# Mutations in a nanobody against a VOC domain-containing protein

The target was a VOC domain-containing protein from the Terrabacteria group.

Target sequence: MTVPALNSVAWFEFGTDQPEKVKEFYGELFDWRYVLNTNTPGVTYHSVMTPGAQQPTGGVWESEGKFPNYAIFHVLVQDVAATVKRAGELGAKVLMEPASDSAGFTFARLQDTAGNHFGVFSVPAP

Starting nanobody, numbered sequentially along the chain: QLQLVESGGGLVQAGGSLRLSCTASGFAYFMGWFRQGPGKEREFVASIDSESGRGYYADSVKGRFTISRDNAKNTLYLQMNSLKSEDTAVYYCATLTPGFYAVMYAKPYIYWGKGTRVTVSS

Modelled complex:
């Protein structure tokens, strides 16, 4: 319904080989609720409903031990490629080059100058 | 556009070893190896955390295969030991799209190499 402001944190994500522990912990601590996403075969992902939200605000991805555990934020931007270029000028590393899906979402993953991972994404044009 | 080129495949007897290489045209933090055997779906083999160097492996290859990476050369390696006929496949290098984007876009991988064939004979 409501689109977040450009350049704001618009999604957060955990990647973990222990998603039940993560969901239990934050559910107990903050009353978060979870909805299993069944859109992608072979991928286990739960959307996170935080209190008061009318739509999911984050996700928990089951990595099956294929990736290190992480918790990162994603920033909604107008133009991912331009943002990635600017981030590189500021000293960031590109961890995942910009890529788009068939629906027109574009995303990338970056490492800031202090070594932290974060994501950027853009939504399809109307 | 990131380009990935695999090499090192070939014919090897069971019990033997091969080392695969994948050279990337730029840095990609999330990389791994996949394979597709005759009549099978493409399956995960191994991935690597480029910061720590820690490898992650499918159960079928644990203890036999070792993934590594030379960040200075943008080159990913797969050392395959104690090869079995079941390891016969085309091996692909790939960048990996973990988490959020794998769900949203039904694509756990963004870029694939052309593959290199490994044949294990008895």

All structures and binding outcomes were computed from models of the complex, and none was measured.

1. The verdict on F100M/Y105R was a predicted destabilization of binding. In the parent, binder F100 lay against target W11, E13, Y45 and H74 and made a backbone hydrogen bond to E13, while binder Y105 met target D101 and F105. The variant could not be placed reliably on the target. Losing two aromatic rings may have cost packing, but the mutations were not tested separately.

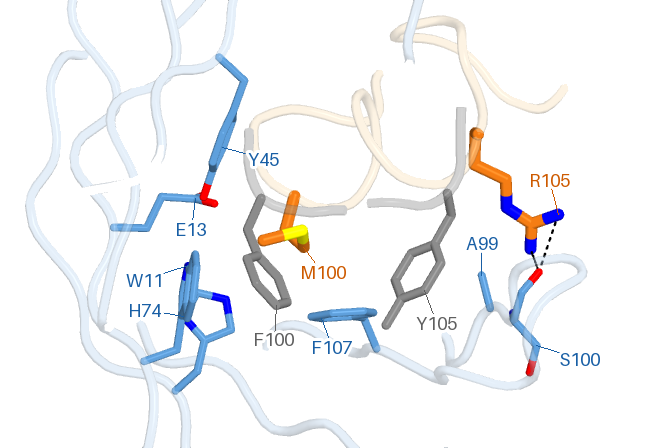
F100M/Y105R near target W11, E13, Y45, H74 and F107, with old side chains in gray, new ones in orange and target residues in blue. Only one of the repeated predictions is pictured each time, with dashes for its possible hydrogen bonds; the text goes by what most predictions agree on, which may be fewer bonds.

2. Against the target, Y56S made for a worse predicted binder. Binder Y56 had covered the target loop of G65, K66, F67 and P68. Serine keeps a hydroxyl but is probably too short to span that surface, although the model left its position uncertain.

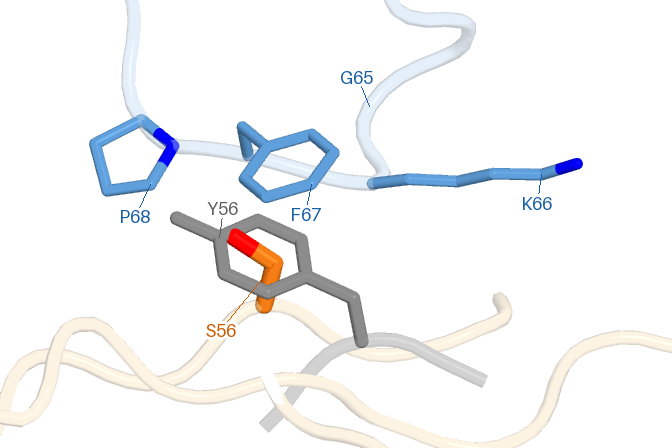
Y56S beside target G65, K66, F67 and P68.

3. The Y105W mutation hurt predicted binding. The parent's tyrosine rested on target D101 and F105, and no dependable pose emerged with tryptophan. An aromatic ring alone was evidently not sufficient here, perhaps because the larger indole fitted poorly.

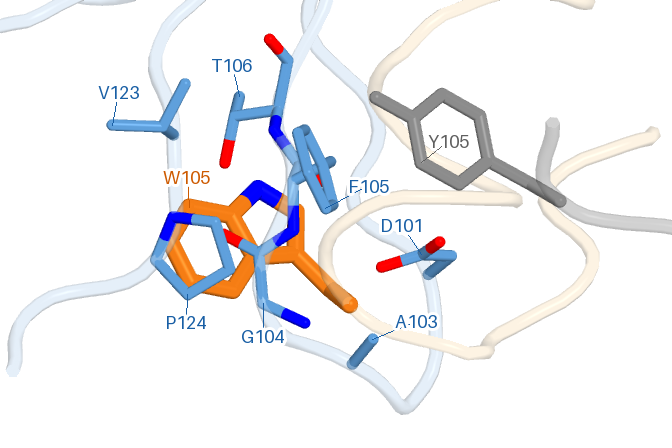
Y105W laid onto the parent's pose, near target D101, F105, V123 and P124.

4. The computed binding call for Y56W was a loss. Tryptophan offered more ring surface than the tyrosine that had lain along target G65 to P68, yet the complex was poorly defined. Since both a smaller and a larger residue had lost ground, shape may matter more than area at this loop.

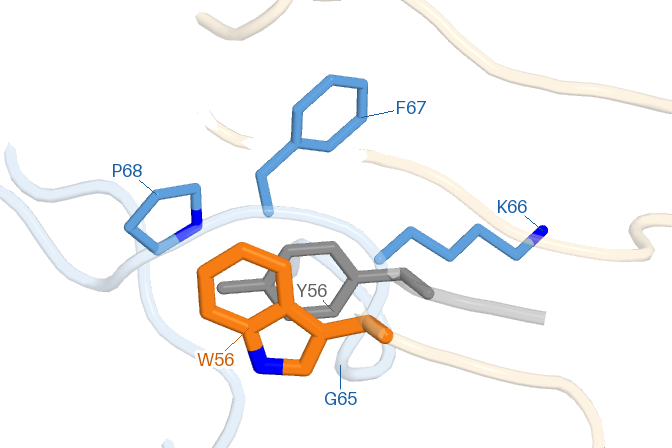
Y56W next to the target loop from G65 to P68.

5. F30P/D49G was judged destabilizing for modelled binding. Binder F30 had contacted target F67 and R109, and binder D49 had contacted target P68. The variant's contacts could not be assigned. Proline removes the aromatic ring and constrains the backbone, while glycine removes the side chain altogether, so either could have been responsible.

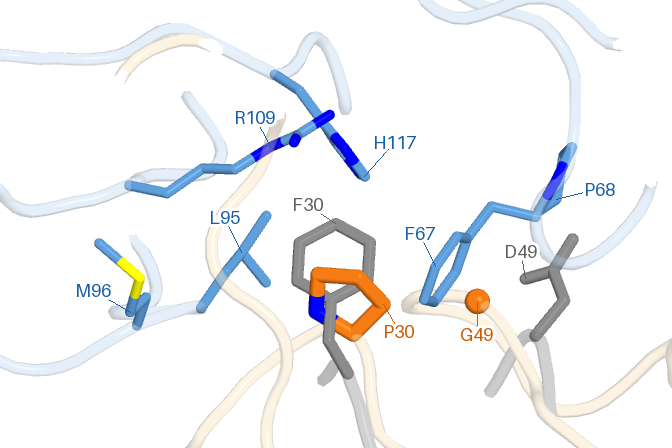
F30P/D49G with target F67, P68, L95, M96, R109 and H117.

6. Y56R made for a poorer binder in the prediction. It put a flexible, positively charged side chain where tyrosine had met target K66, F67 and P68, and no trustworthy pose resulted. Repulsion from K66 was possible, but loss of the tyrosine's fit would also explain the uncharged replacements.

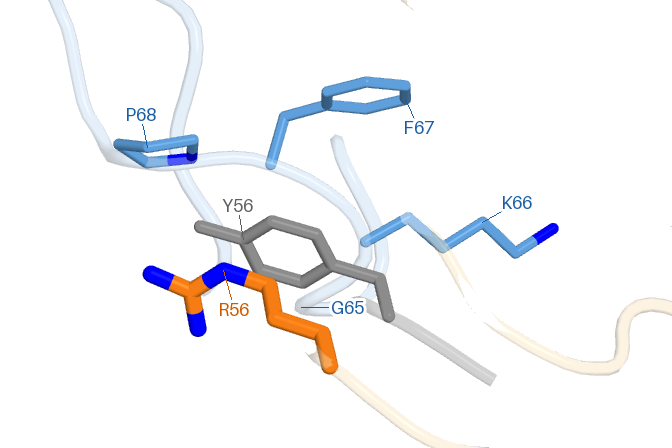
Y56R alongside target G65, K66, F67 and P68.

7. The Y56D mutation weakened predicted binding. Aspartate might in principle have paired with target K66, but it gave up the ring that covered the loop, and the binder's placement was uncertain. With serine, tryptophan, arginine and aspartate all ranking below it, tyrosine appeared to suit this surface in both size and chemistry. The starting design remained the parent.

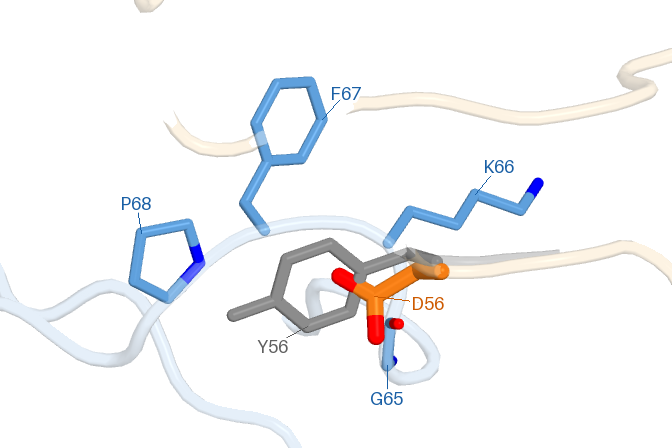
Y56D superimposed on the parent's pose, with target G65 to P68.

8. The predicted binding call for F100W was a gain, and this variant became the parent. Binder W100 kept the backbone hydrogen bond to target E13 and the contact with Y45, but packed against N37 and F107 instead of W11, E13 and H74. The pose shifted, bringing binder F30 onto target L95 and binder Y101 onto target M96, with a hydrogen bond to the M96 backbone. In exchange, binder Y29 lost its backbone hydrogen bond with target L95, and binder Y56 and T97 left target G65 and F107, respectively. The larger ring plausibly suited this aromatic-rich face of the target, though the rearrangement may also have contributed.

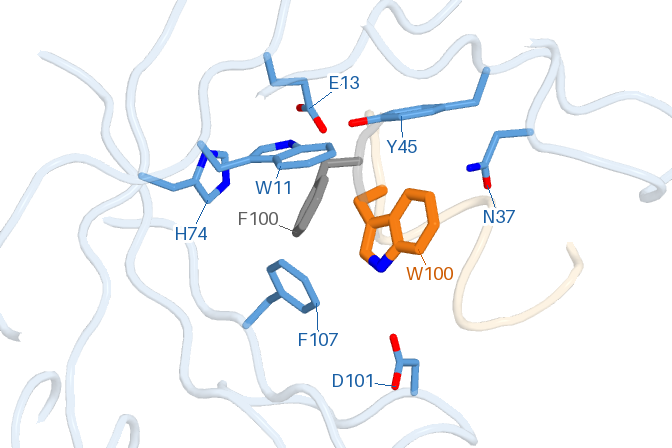
F100W among target W11, E13, N37, Y45, H74 and F107.

9. For A102F/Y105F, the computed verdict was strongly destabilizing for binding. Binder A102 had sat against target V43, whereas binder Y105 by then only grazed target A99. The variant had no well-defined pose. Added bulk at position 102 was a possible cause, but it could not be separated from loss of the hydroxyl at 105.

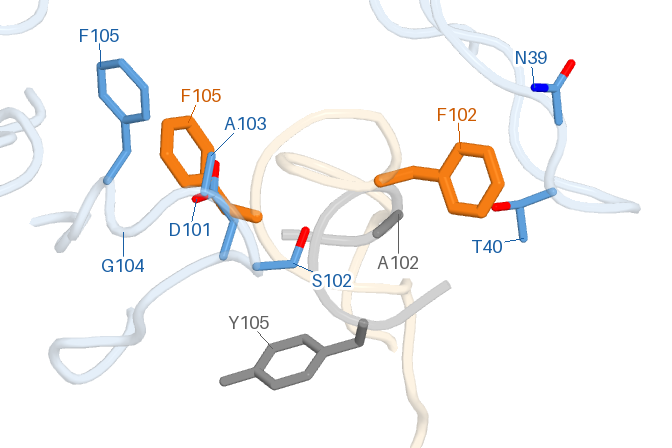
A102F/Y105F laid onto the parent's pose, near target N39, T40, D101 and F105.

10. Against the target, G99N/Y105M made for a far worse predicted binder. Both original residues had made only marginal contact, binder G99 with target E13, Y45, W61 and Y70, and binder Y105 with target A99. Lost contacts therefore explained little, and the new ones could not be determined. A polar amide may have been poorly accommodated among the aromatic rings around binder position 99.

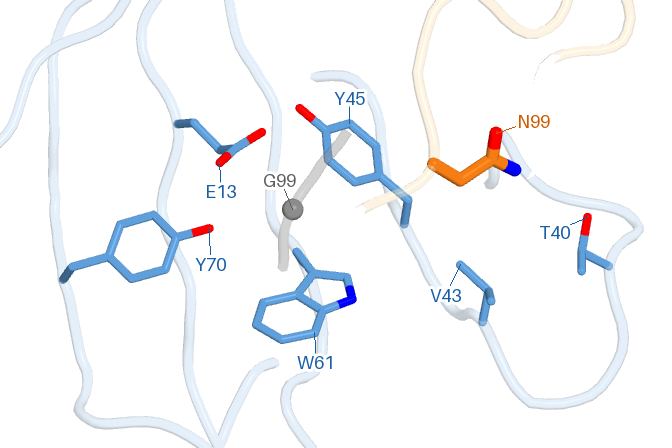
G99N overlaid on the parent's pose, with target E13, V43, Y45, W61 and Y70.

11. The A102Y mutation hurt modelled binding. Like alanine, tyrosine contacted only target V43, but the pose moved. Binder Y29 regained its backbone hydrogen bond with target L95, and binder T97 replaced binder P98 against target M96. Meanwhile, binder W100 lost its packing with target N37 and Y45. The larger residue thus seemed to disturb its neighbors without finding a new partner of its own.

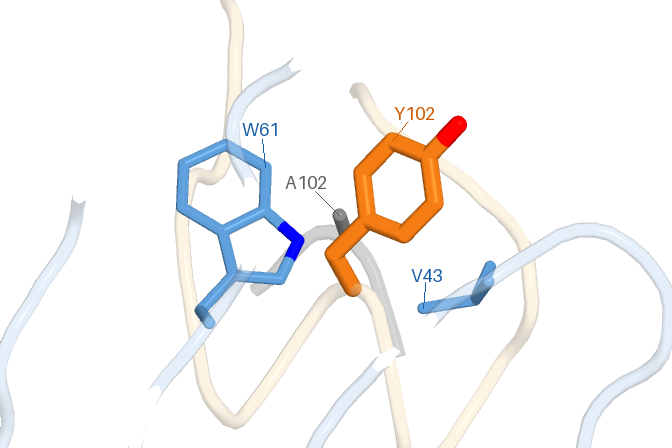
A102Y beside target V43 and W61.

12. The computed binding call for P98D/Y101F was a large loss. Binder P98 had nestled against target W61, F67 and M96. Binder Y101 had packed with target M96, A99 and F107 and hydrogen-bonded to the backbone of M96, E97 and F107. No reliable complex was obtained. Placing a charge in a nonpolar patch and removing a hydrogen-bonding hydroxyl were both plausible causes.

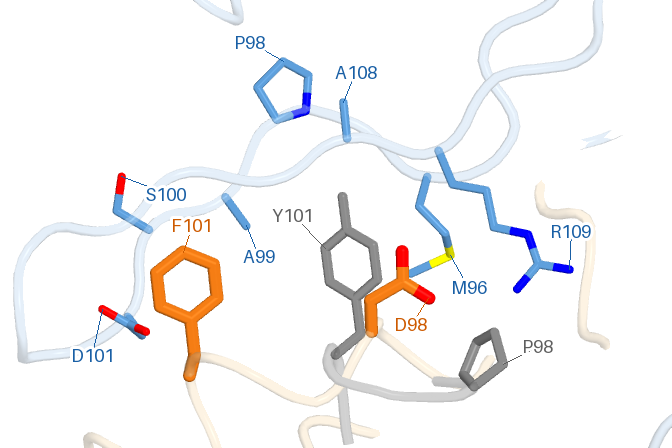
P98D/Y101F laid onto the parent's pose, near target M96, A99, D101 and R109.

13. G99M/Y105Q was predicted to be strongly stabilizing for binding, and both mutations were carried forward. Where glycine had scarcely reached the target, binder M99 packed against target V43, Y45 and W61. Binder Q105 met target F105, replacing the tyrosine's glancing contact with target A99. In the shifted pose, binder Y29 recovered its backbone hydrogen bond with target L95, binder F30 exchanged target L95 and M96 for P68 and Y70, and binder P98 left target W61. The flexible, nonpolar methionine probably filled an underused hydrophobic site, but neither mutation was tested alone, so the gain belonged to the pair.

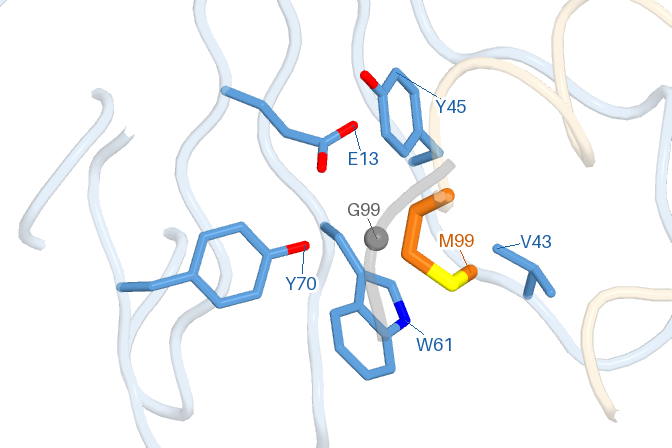
G99M among target E13, V43, Y45, W61 and Y70.

14. M99V/Y101L made for a much weaker binder in the model. Binder M99 had reached target V43, Y45 and W61, while binder Y101 had hydrogen-bonded to target D101 and lain against D101, F105 and F107. The variant's placement was unresolved. Valine is shorter than methionine, and leucine lacks both ring and hydroxyl, suggesting that hydrophobicity alone was insufficient at one or both positions.

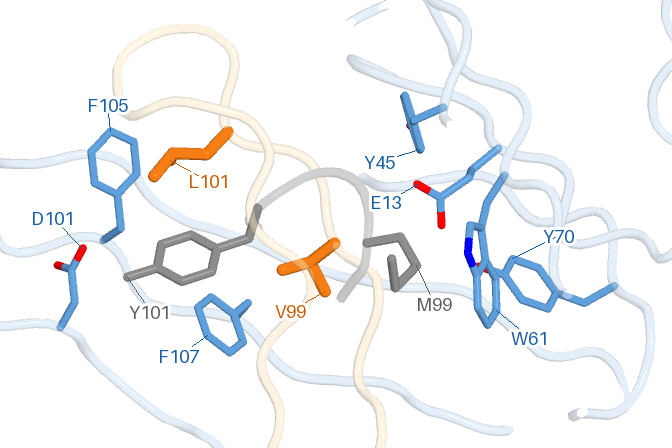
M99V/Y101L superimposed on the parent's pose, with target Y45, W61, D101, F105 and F107.

15. The T97I mutation severely hurt predicted binding. Binder T97 had no persistent target contact in the parent, and the variant gave no dependable pose, so contacts did not explain the result. Threonine's hydroxyl or smaller size may have helped to shape the binder loop carrying M99, W100 and Y101.

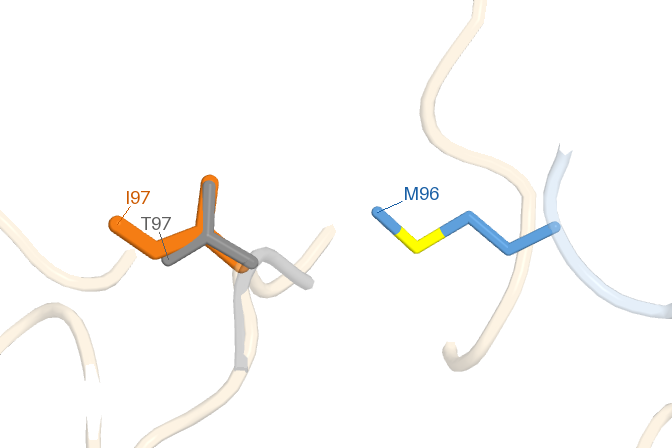
T97I near target M96.

16. The predicted binding call for I110G was a gain, and the mutation was kept. Neither the parent's isoleucine nor the new glycine touched the target consistently. Contacts appeared elsewhere, with binder V103, Y109 and Y111 meeting target V43, G42 and A99, respectively. The effect was probably indirect, with reduced bulk or greater backbone freedom letting nearby residues settle onto the target.

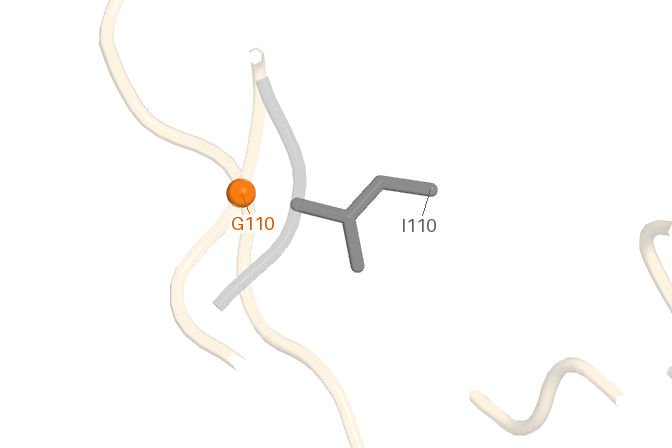
I110G, with no target residue close enough to be drawn.

The best design overall carried G99M/F100W/Y105Q/I110G. It ranked far above the starting nanobody in predicted binding, and its interface was modelled with confidence.

Final sequence: QLQLVESGGGLVQAGGSLRLSCTASGFAYFMGWFRQGPGKEREFVASIDSESGRGYYADSVKGRFTISRDNAKNTLYLQMNSLKSEDTAVYYCATLTPMWYAVMQAKPYGYWGKGTRVTVSS

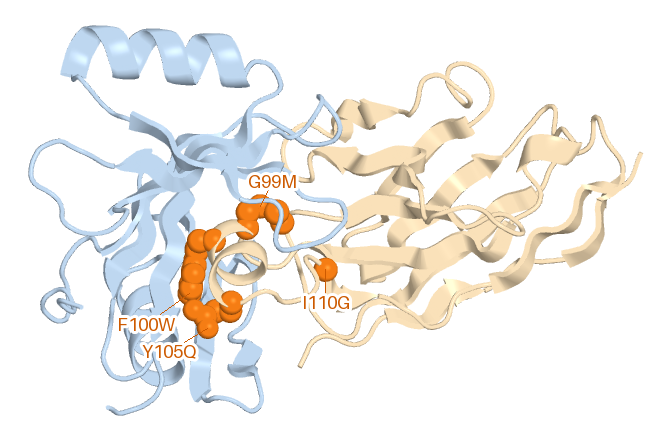
The whole final complex, with the target in pale blue, the binder in pale orange and the side chains that differ from the start as orange spheres.

The predictions favored a binder that brought large nonpolar and aromatic side chains to the target's strands. In the final model, binder M99 lay against target V43, Y45 and W61. Binder W100, preferred over phenylalanine, met target W11, H74 and F121 and made a backbone hydrogen bond to E13. Binder Y101 combined packing against target F105 and F107 with a hydrogen bond to target D101. Around this core, the models favored compact binder residues, namely T97, A102 and G110, and accepted Q105 alongside M99.

A second patch centered on target K66, F67 and P68, where binder F30, F44 and Y56 supplied aromatic packing and tyrosine outranked every replacement tried at position 56. Hydrogen bonds from binder Y29 to target L95, and from binder E51 to target Q111 and H117, added polar contacts. The predictions argued against replacing binder Y56 and against T97I, A102Y and Y105W. Less certainly, because these mutations came only in pairs, they also disfavored proline at binder position 30, aspartate at 98, asparagine or valine at 99, and loss of the tyrosine at 101.